Researcher: The target is a thioesterase family protein from Roseobacteraceae, possibly a single domain of it: MKQDLQIGQCHTLTSVAEPSRSAMALASQGEALPDVFATPFMIADMERACAALLDPLLNSNEVSVGARIEVSHTAPTPIGSAVSATATFTEHAGALYWFDVIAQDAAGQIGKGRIARAIVDRATLMSTAGARG

The starting binder is a nanobody: QVQLVESGGGLVQPGGSLRLSCAASRSISSIDAVGWYRQAPGKERESVASHFSGGGTAYADSVKGRFTISRDNAKNTVYLQMNSLKPEDTAVYYCTTYVLSTYERSWGQGTQVTVSS

How does it sit?

Modeller: Structures and binding effects alike are predictions, so they may be mistaken. With each chain numbered sequentially, the nanobody lies across the target's helix from Arg48 to Leu57 and the loop after it. Binder Ala33, Phe52, Tyr98 and Leu100 gather around target Pro56. Framework residues Glu44 and Arg45 hydrogen-bond to target Ser60, while CDR3 reaches target Arg48 and Asp55.

Researcher: What does Ala58Arg/Tyr103Gln do to the binder?

Modeller: It gives a large predicted loss, with no reliable docking. Ala58 only grazes target Gln3, Asp4 and Leu57, so a long arginine may lack room. Replacing Tyr103 also risks its hydrogen bond to target Arg48.

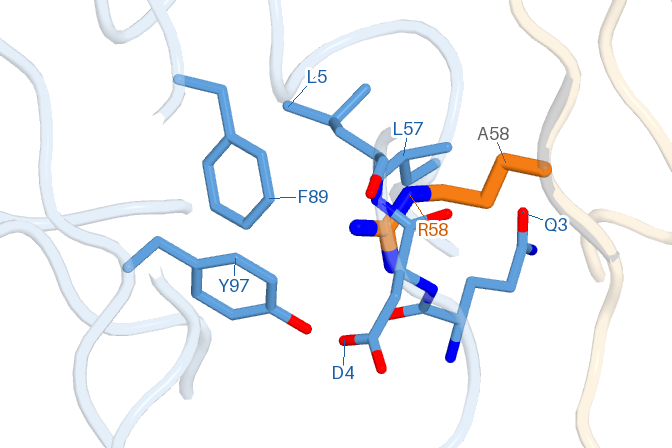
Ala58Arg overlaid on the earlier pose near target Gln3, Asp4 and Leu57, with the old side chain gray, the new one orange and target residues blue. In every panel, a dashed line is a polar contact in that particular model; the discussion ignores those that don't recur across predictions.

Researcher: And Ser50Gln/Gly56Arg/Leu100Phe/Tyr103Asp?

Modeller: That comes out far behind in the prediction, its placement uncertain. Ser50 hydrogen-bonds to the target's Pro56 backbone, and Leu100 nestles against target His11, Ala52 and Pro56. Bulkier replacements could disturb either, but no single swap can be blamed.

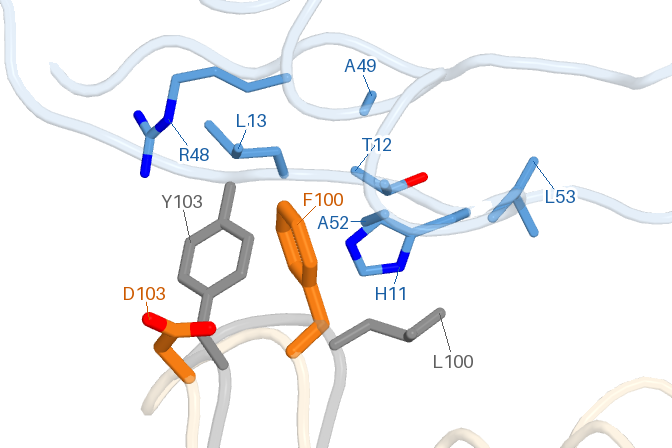
Leu100Phe and Tyr103Asp overlaid on the earlier pose near target His11, Arg48 and Ala52.

Researcher: What about Ala58Thr/Leu100Val?

Modeller: The pair is expected to hurt badly and yields no dependable pose. Both new side chains branch close to the backbone, and the shorter valine may not reach the target surface that leucine covers.

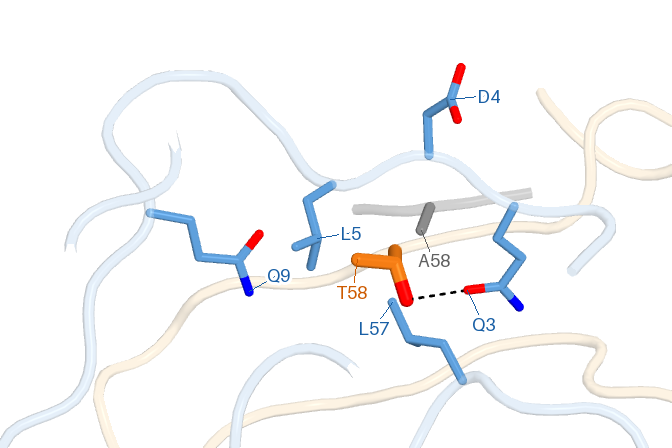
Ala58Thr beside target Gln3, Asp4 and Leu57.

Researcher: How does Ser50Met/Ala58Gln fare?

Modeller: It is predicted to be very damaging, with no clear binding arrangement. Methionine cannot make serine's side-chain hydrogen bond to target Pro56, and both swaps add length near the target, where space may be tight.

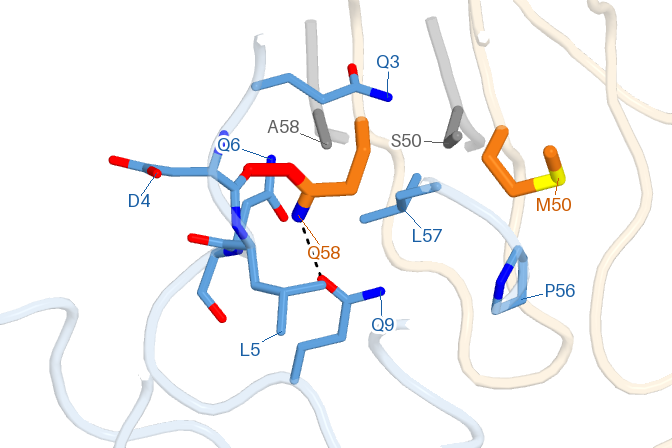
Ala58Gln and Ser50Met near target Gln3, Pro56 and Leu57.

Researcher: Take Ala58Leu/Leu100Tyr/Tyr103Phe/Arg105Ile.

Modeller: This step is a large predicted loss, and the complex is poorly defined. It removes the Tyr103 hydroxyl, a likely partner for target Arg48, and the charge behind Arg105's salt bridge to target Asp55. Added hydrophobic bulk seems not to compensate.

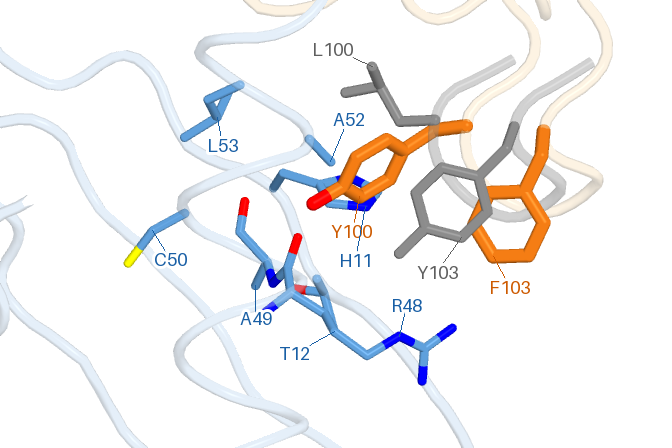
Leu100Tyr and Tyr103Phe overlaid on the earlier pose near target His11, Arg48 and Ala52.

Researcher: What happens with Leu100Phe/Arg105Tyr?

Modeller: It falls far behind in the prediction, without a trustworthy pose. A rigid ring may fit poorly between target His11 and Ala52, and the salt bridge to target Asp55 goes too. Either could matter.

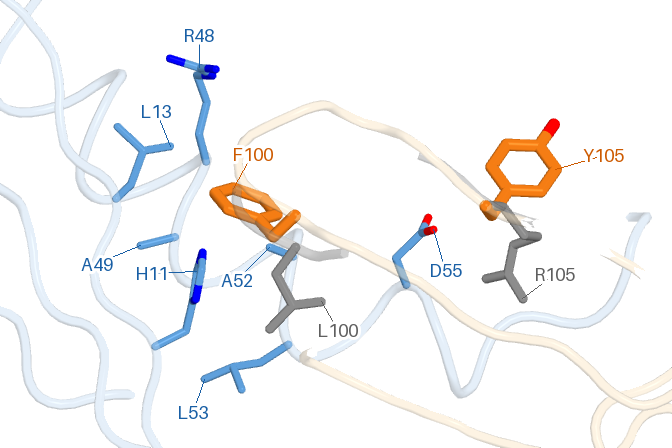
Leu100Phe and Arg105Tyr overlaid on the earlier pose near target His11, Ala52 and Asp55.

Researcher: And Gly56Ala/Ser101Ala/Tyr103Trp/Arg105Leu?

Modeller: These are expected to hurt severely, leaving the docking unresolved. Gly56 and Ser101 only brush the target, so the likelier costs are Tyr103's bond to target Arg48 and Arg105's pairing with target Asp55. The starting sequence remains the best design so far.

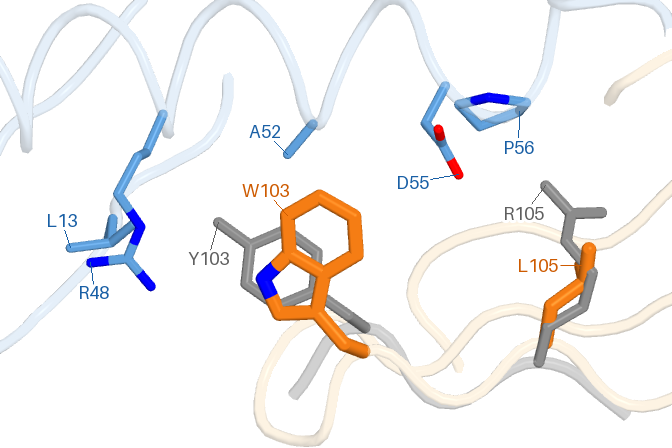
Tyr103Trp and Arg105Leu overlaid on the earlier pose near target Arg48 and Asp55.

Researcher: What about Ala33Val/Gly56Asn/Tyr98Phe/Tyr103Arg?

Modeller: That is a predicted gain, and all four swaps carry forward. Position 103 trades its hydrogen bond to target Arg48 for a salt bridge to target Asp55. Phe98 gives up tyrosine's hydrogen bond to that aspartate but still lies against it and target Pro56. Val33 keeps contact with the proline, and Asn56 rests on target Gln6, which glycine hardly reached.

Elsewhere, binder Ala58 settles against target Gln3, while binder Ser47 loses some hydrogen bonds. The new charge pairing and fuller packing plausibly outweigh the losses, though the credit belongs to the set.

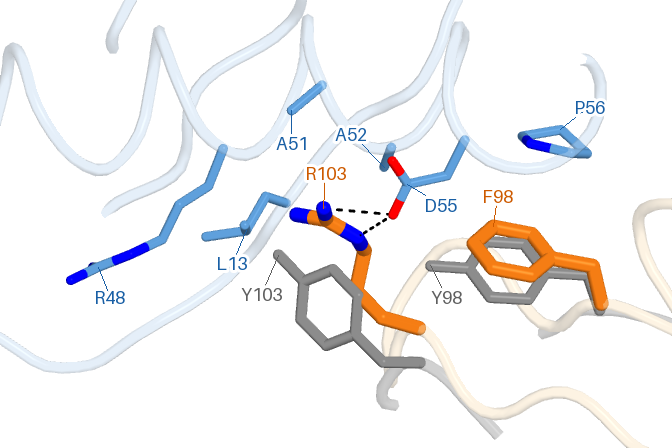
Tyr98Phe and Tyr103Arg near target Arg48, Asp55 and Pro56.

Researcher: From that design, what does Phe52Met/Phe98Met do?

Modeller: It is predicted to be highly damaging, with no settled pose. Phe52 covers target Gln9, Pro56 and Leu57, and Phe98 covers target Asp55 and Pro56. Flexible methionines may be poor substitutes for flat rings around the proline.

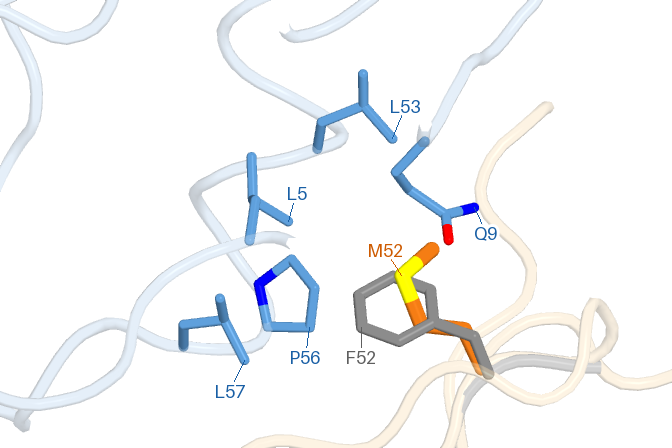
Phe52Met overlaid on the earlier pose near target Gln9, Pro56 and Leu57.

Researcher: And Ser50Lys/Tyr59Phe/Phe98Ile/Leu100Tyr?

Modeller: The prediction puts this far behind and cannot place it reliably. Ser50 and Tyr59 make only light contact, but lysine brings a long, charged side chain near target Pro56 and Leu57. The other swaps reshape CDR3's packing against the target helix.

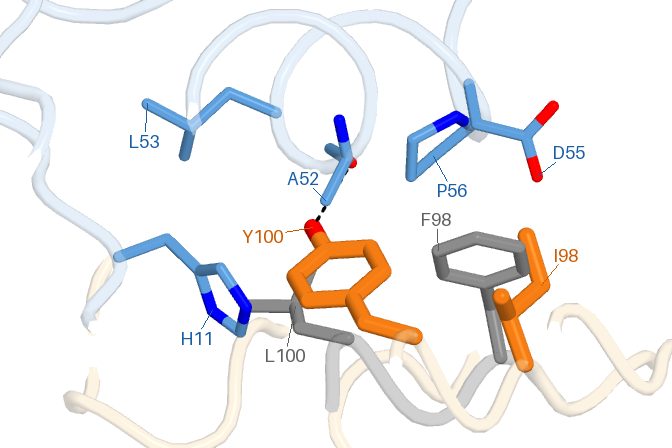
Leu100Tyr and Phe98Ile near target His11, Ala52, Asp55 and Pro56.

Researcher: How about Phe52Thr/Asn56Gln?

Modeller: Expect a large predicted loss, with the binding position in doubt. Threonine is probably too small to cover the target surface under Phe52, and the longer glutamine may shift the contact with target Gln6.

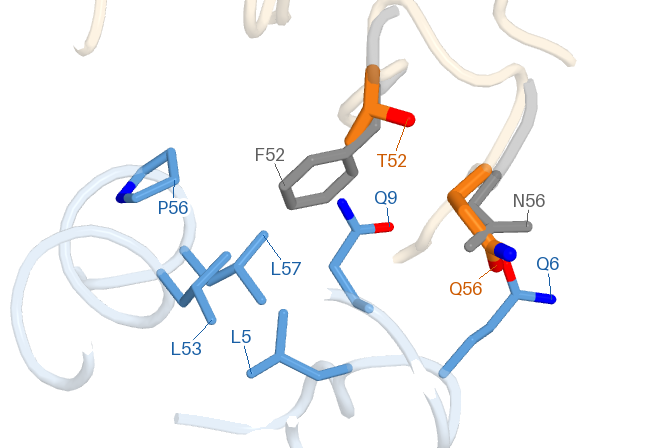
Phe52Thr and Asn56Gln overlaid on the earlier pose near target Gln6, Gln9 and Pro56.

Researcher: What does Ser101Asp/Arg105Tyr do?

Modeller: It comes out ahead in the prediction and becomes the best design so far. Ser101 only skims target His11, whereas aspartate, a good acceptor, hydrogen-bonds to it. Tyr105 keeps the hydrogen bond to the target's Asp55 backbone that Arg105 makes by this stage. Binder Ser47 recovers its lost bonds, although Phe52 slips off target Pro56 and Leu57.

Arg105Tyr also appears in the unfavorable pairing with Leu100Phe. Here Leu100 stays and Arg103 supplies the salt bridge, which may explain the difference.

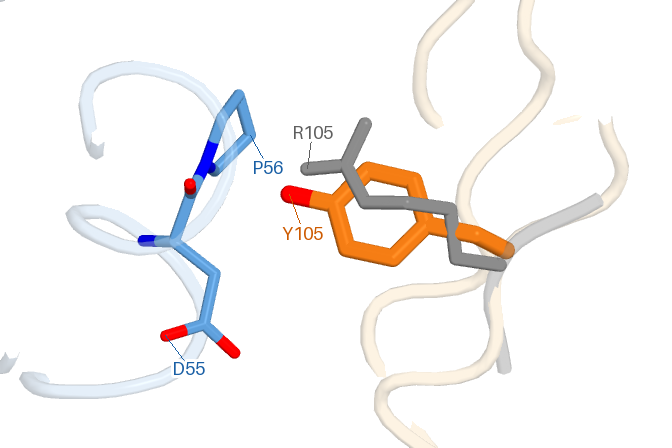
Arg105Tyr beside target Asp55 and Pro56.

Researcher: Building on that, what about Ser50Arg/Phe52Gly/Asn56Ile/Tyr105Phe?

Modeller: It is expected to hurt greatly, and no credible pose emerges. Glycine removes the ring lying on target Leu5 and Gln9. Isoleucine cannot make Asn56's current hydrogen bond to target Gln9, phenylalanine lacks Tyr105's hydroxyl, and Arg50 may crowd the interface.

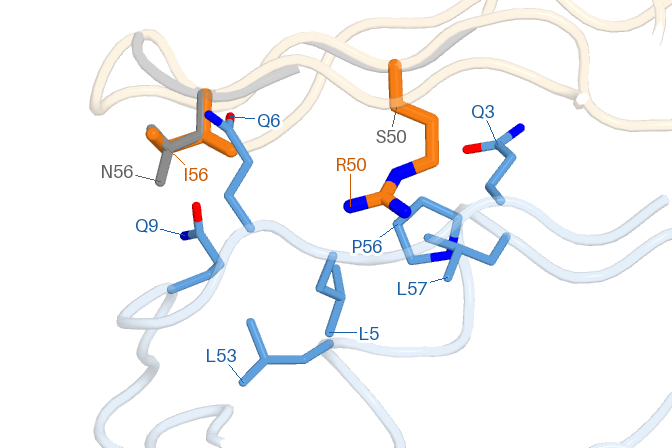
Ser50Arg and Asn56Ile overlaid on the earlier pose near target Gln3, Gln6, Gln9 and Pro56.

Researcher: And restoring two original residues, Asn56Gly/Tyr105Arg?

Modeller: That is a predicted loss, so it is not kept. Glycine gives up the packing against target Gln6 and the hydrogen bond to target Gln9. Arg105 bonds to the backbone of target Pro56 instead of Asp55. Binder Ser47 again loses bonds, and binder Asp61 comes close to the like-charged target Asp4. This supports Asn56 and Tyr105 as a pair without separating them.

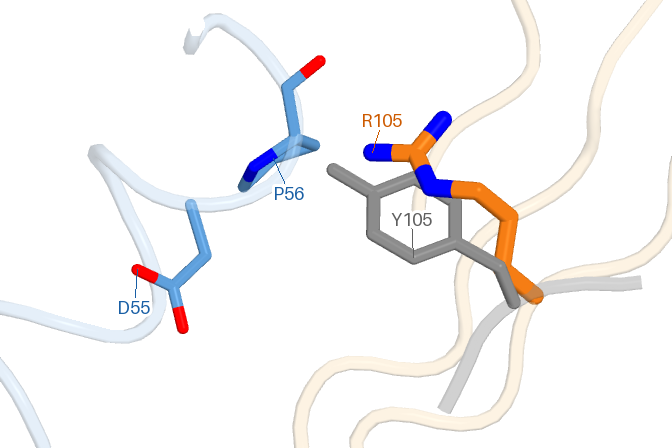
Tyr105Arg beside target Asp55 and Pro56.

Researcher: What happens with Ser50Lys/Phe52Met?

Modeller: The pair is predicted to be severely damaging, with no convincing placement. Lysine may not fit where Ser50 lightly meets target Gln3 and Pro56, and methionine may cover target Leu5 and Gln9 less well than the ring does.

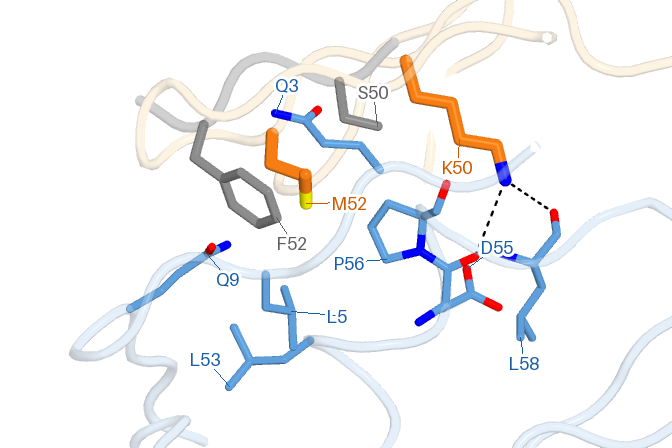
Phe52Met and Ser50Lys near target Gln3, Leu5, Gln9 and Pro56.

Researcher: And Phe52Val/Asn56Leu/Ala58Leu/Asp101Pro?

Modeller: It lands far behind in the prediction, with its docking undetermined. The side chains that hydrogen-bond to target Gln9 and His11 are gone, position 52 shrinks, and Leu58 may crowd target Gln3. Proline could also distort CDR3.

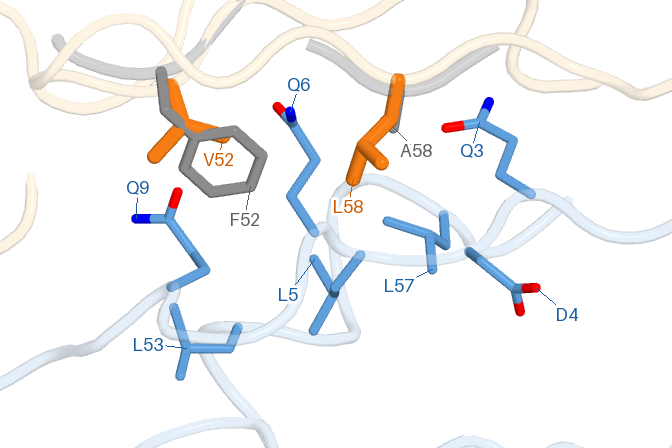
Phe52Val and Ala58Leu overlaid on the earlier pose near target Gln3, Leu5 and Gln9.

Researcher: Which design is best overall?

Modeller: The one carrying Ala33Val/Gly56Asn/Tyr98Phe/Ser101Asp/Tyr103Arg/Arg105Tyr. It is a large predicted gain over the start, with a confidently modelled interface.

Its sequence is: QVQLVESGGGLVQPGGSLRLSCAASRSISSIDVVGWYRQAPGKERESVASHFSGGNTAYADSVKGRFTISRDNAKNTVYLQMNSLKPEDTAVYYCTTFVLDTREYSWGQGTQVTVSS

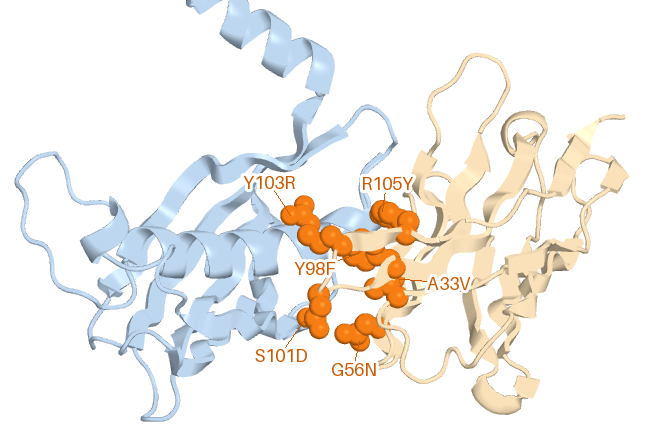
The whole final complex, with the target pale blue, the binder pale orange and side chains that differ from the start as orange spheres.

Researcher: So what does this target want from a binder?

Modeller: The predictions favor hydrophobic packing surrounded by well-placed polar partners. Binder Val33 and Phe98 cover target Pro56, Leu100 fits against target His11, Ala52 and Leu53, and the Phe52 ring lies on target Leu5 and Gln9. Target Asp55 takes a positive charge from Arg103 and a backbone hydrogen bond from Tyr105. Short polar side chains suit the edges, with Asn56 at target Gln9 and Asp101 at target His11. Framework residues Tyr37 and Glu44 through Ser47 hold the end of the target's helix and the following loop, though no step tests them.

The predictions argue against enlarging binder Ser50 or Ala58, replacing Phe52 or Leu100, or losing the ring at 98. Those swaps always come in combination, so each warning is an inference. The favored pattern keeps those shapes intact while meeting target Asp55, Gln9 and His11 with matching polar groups.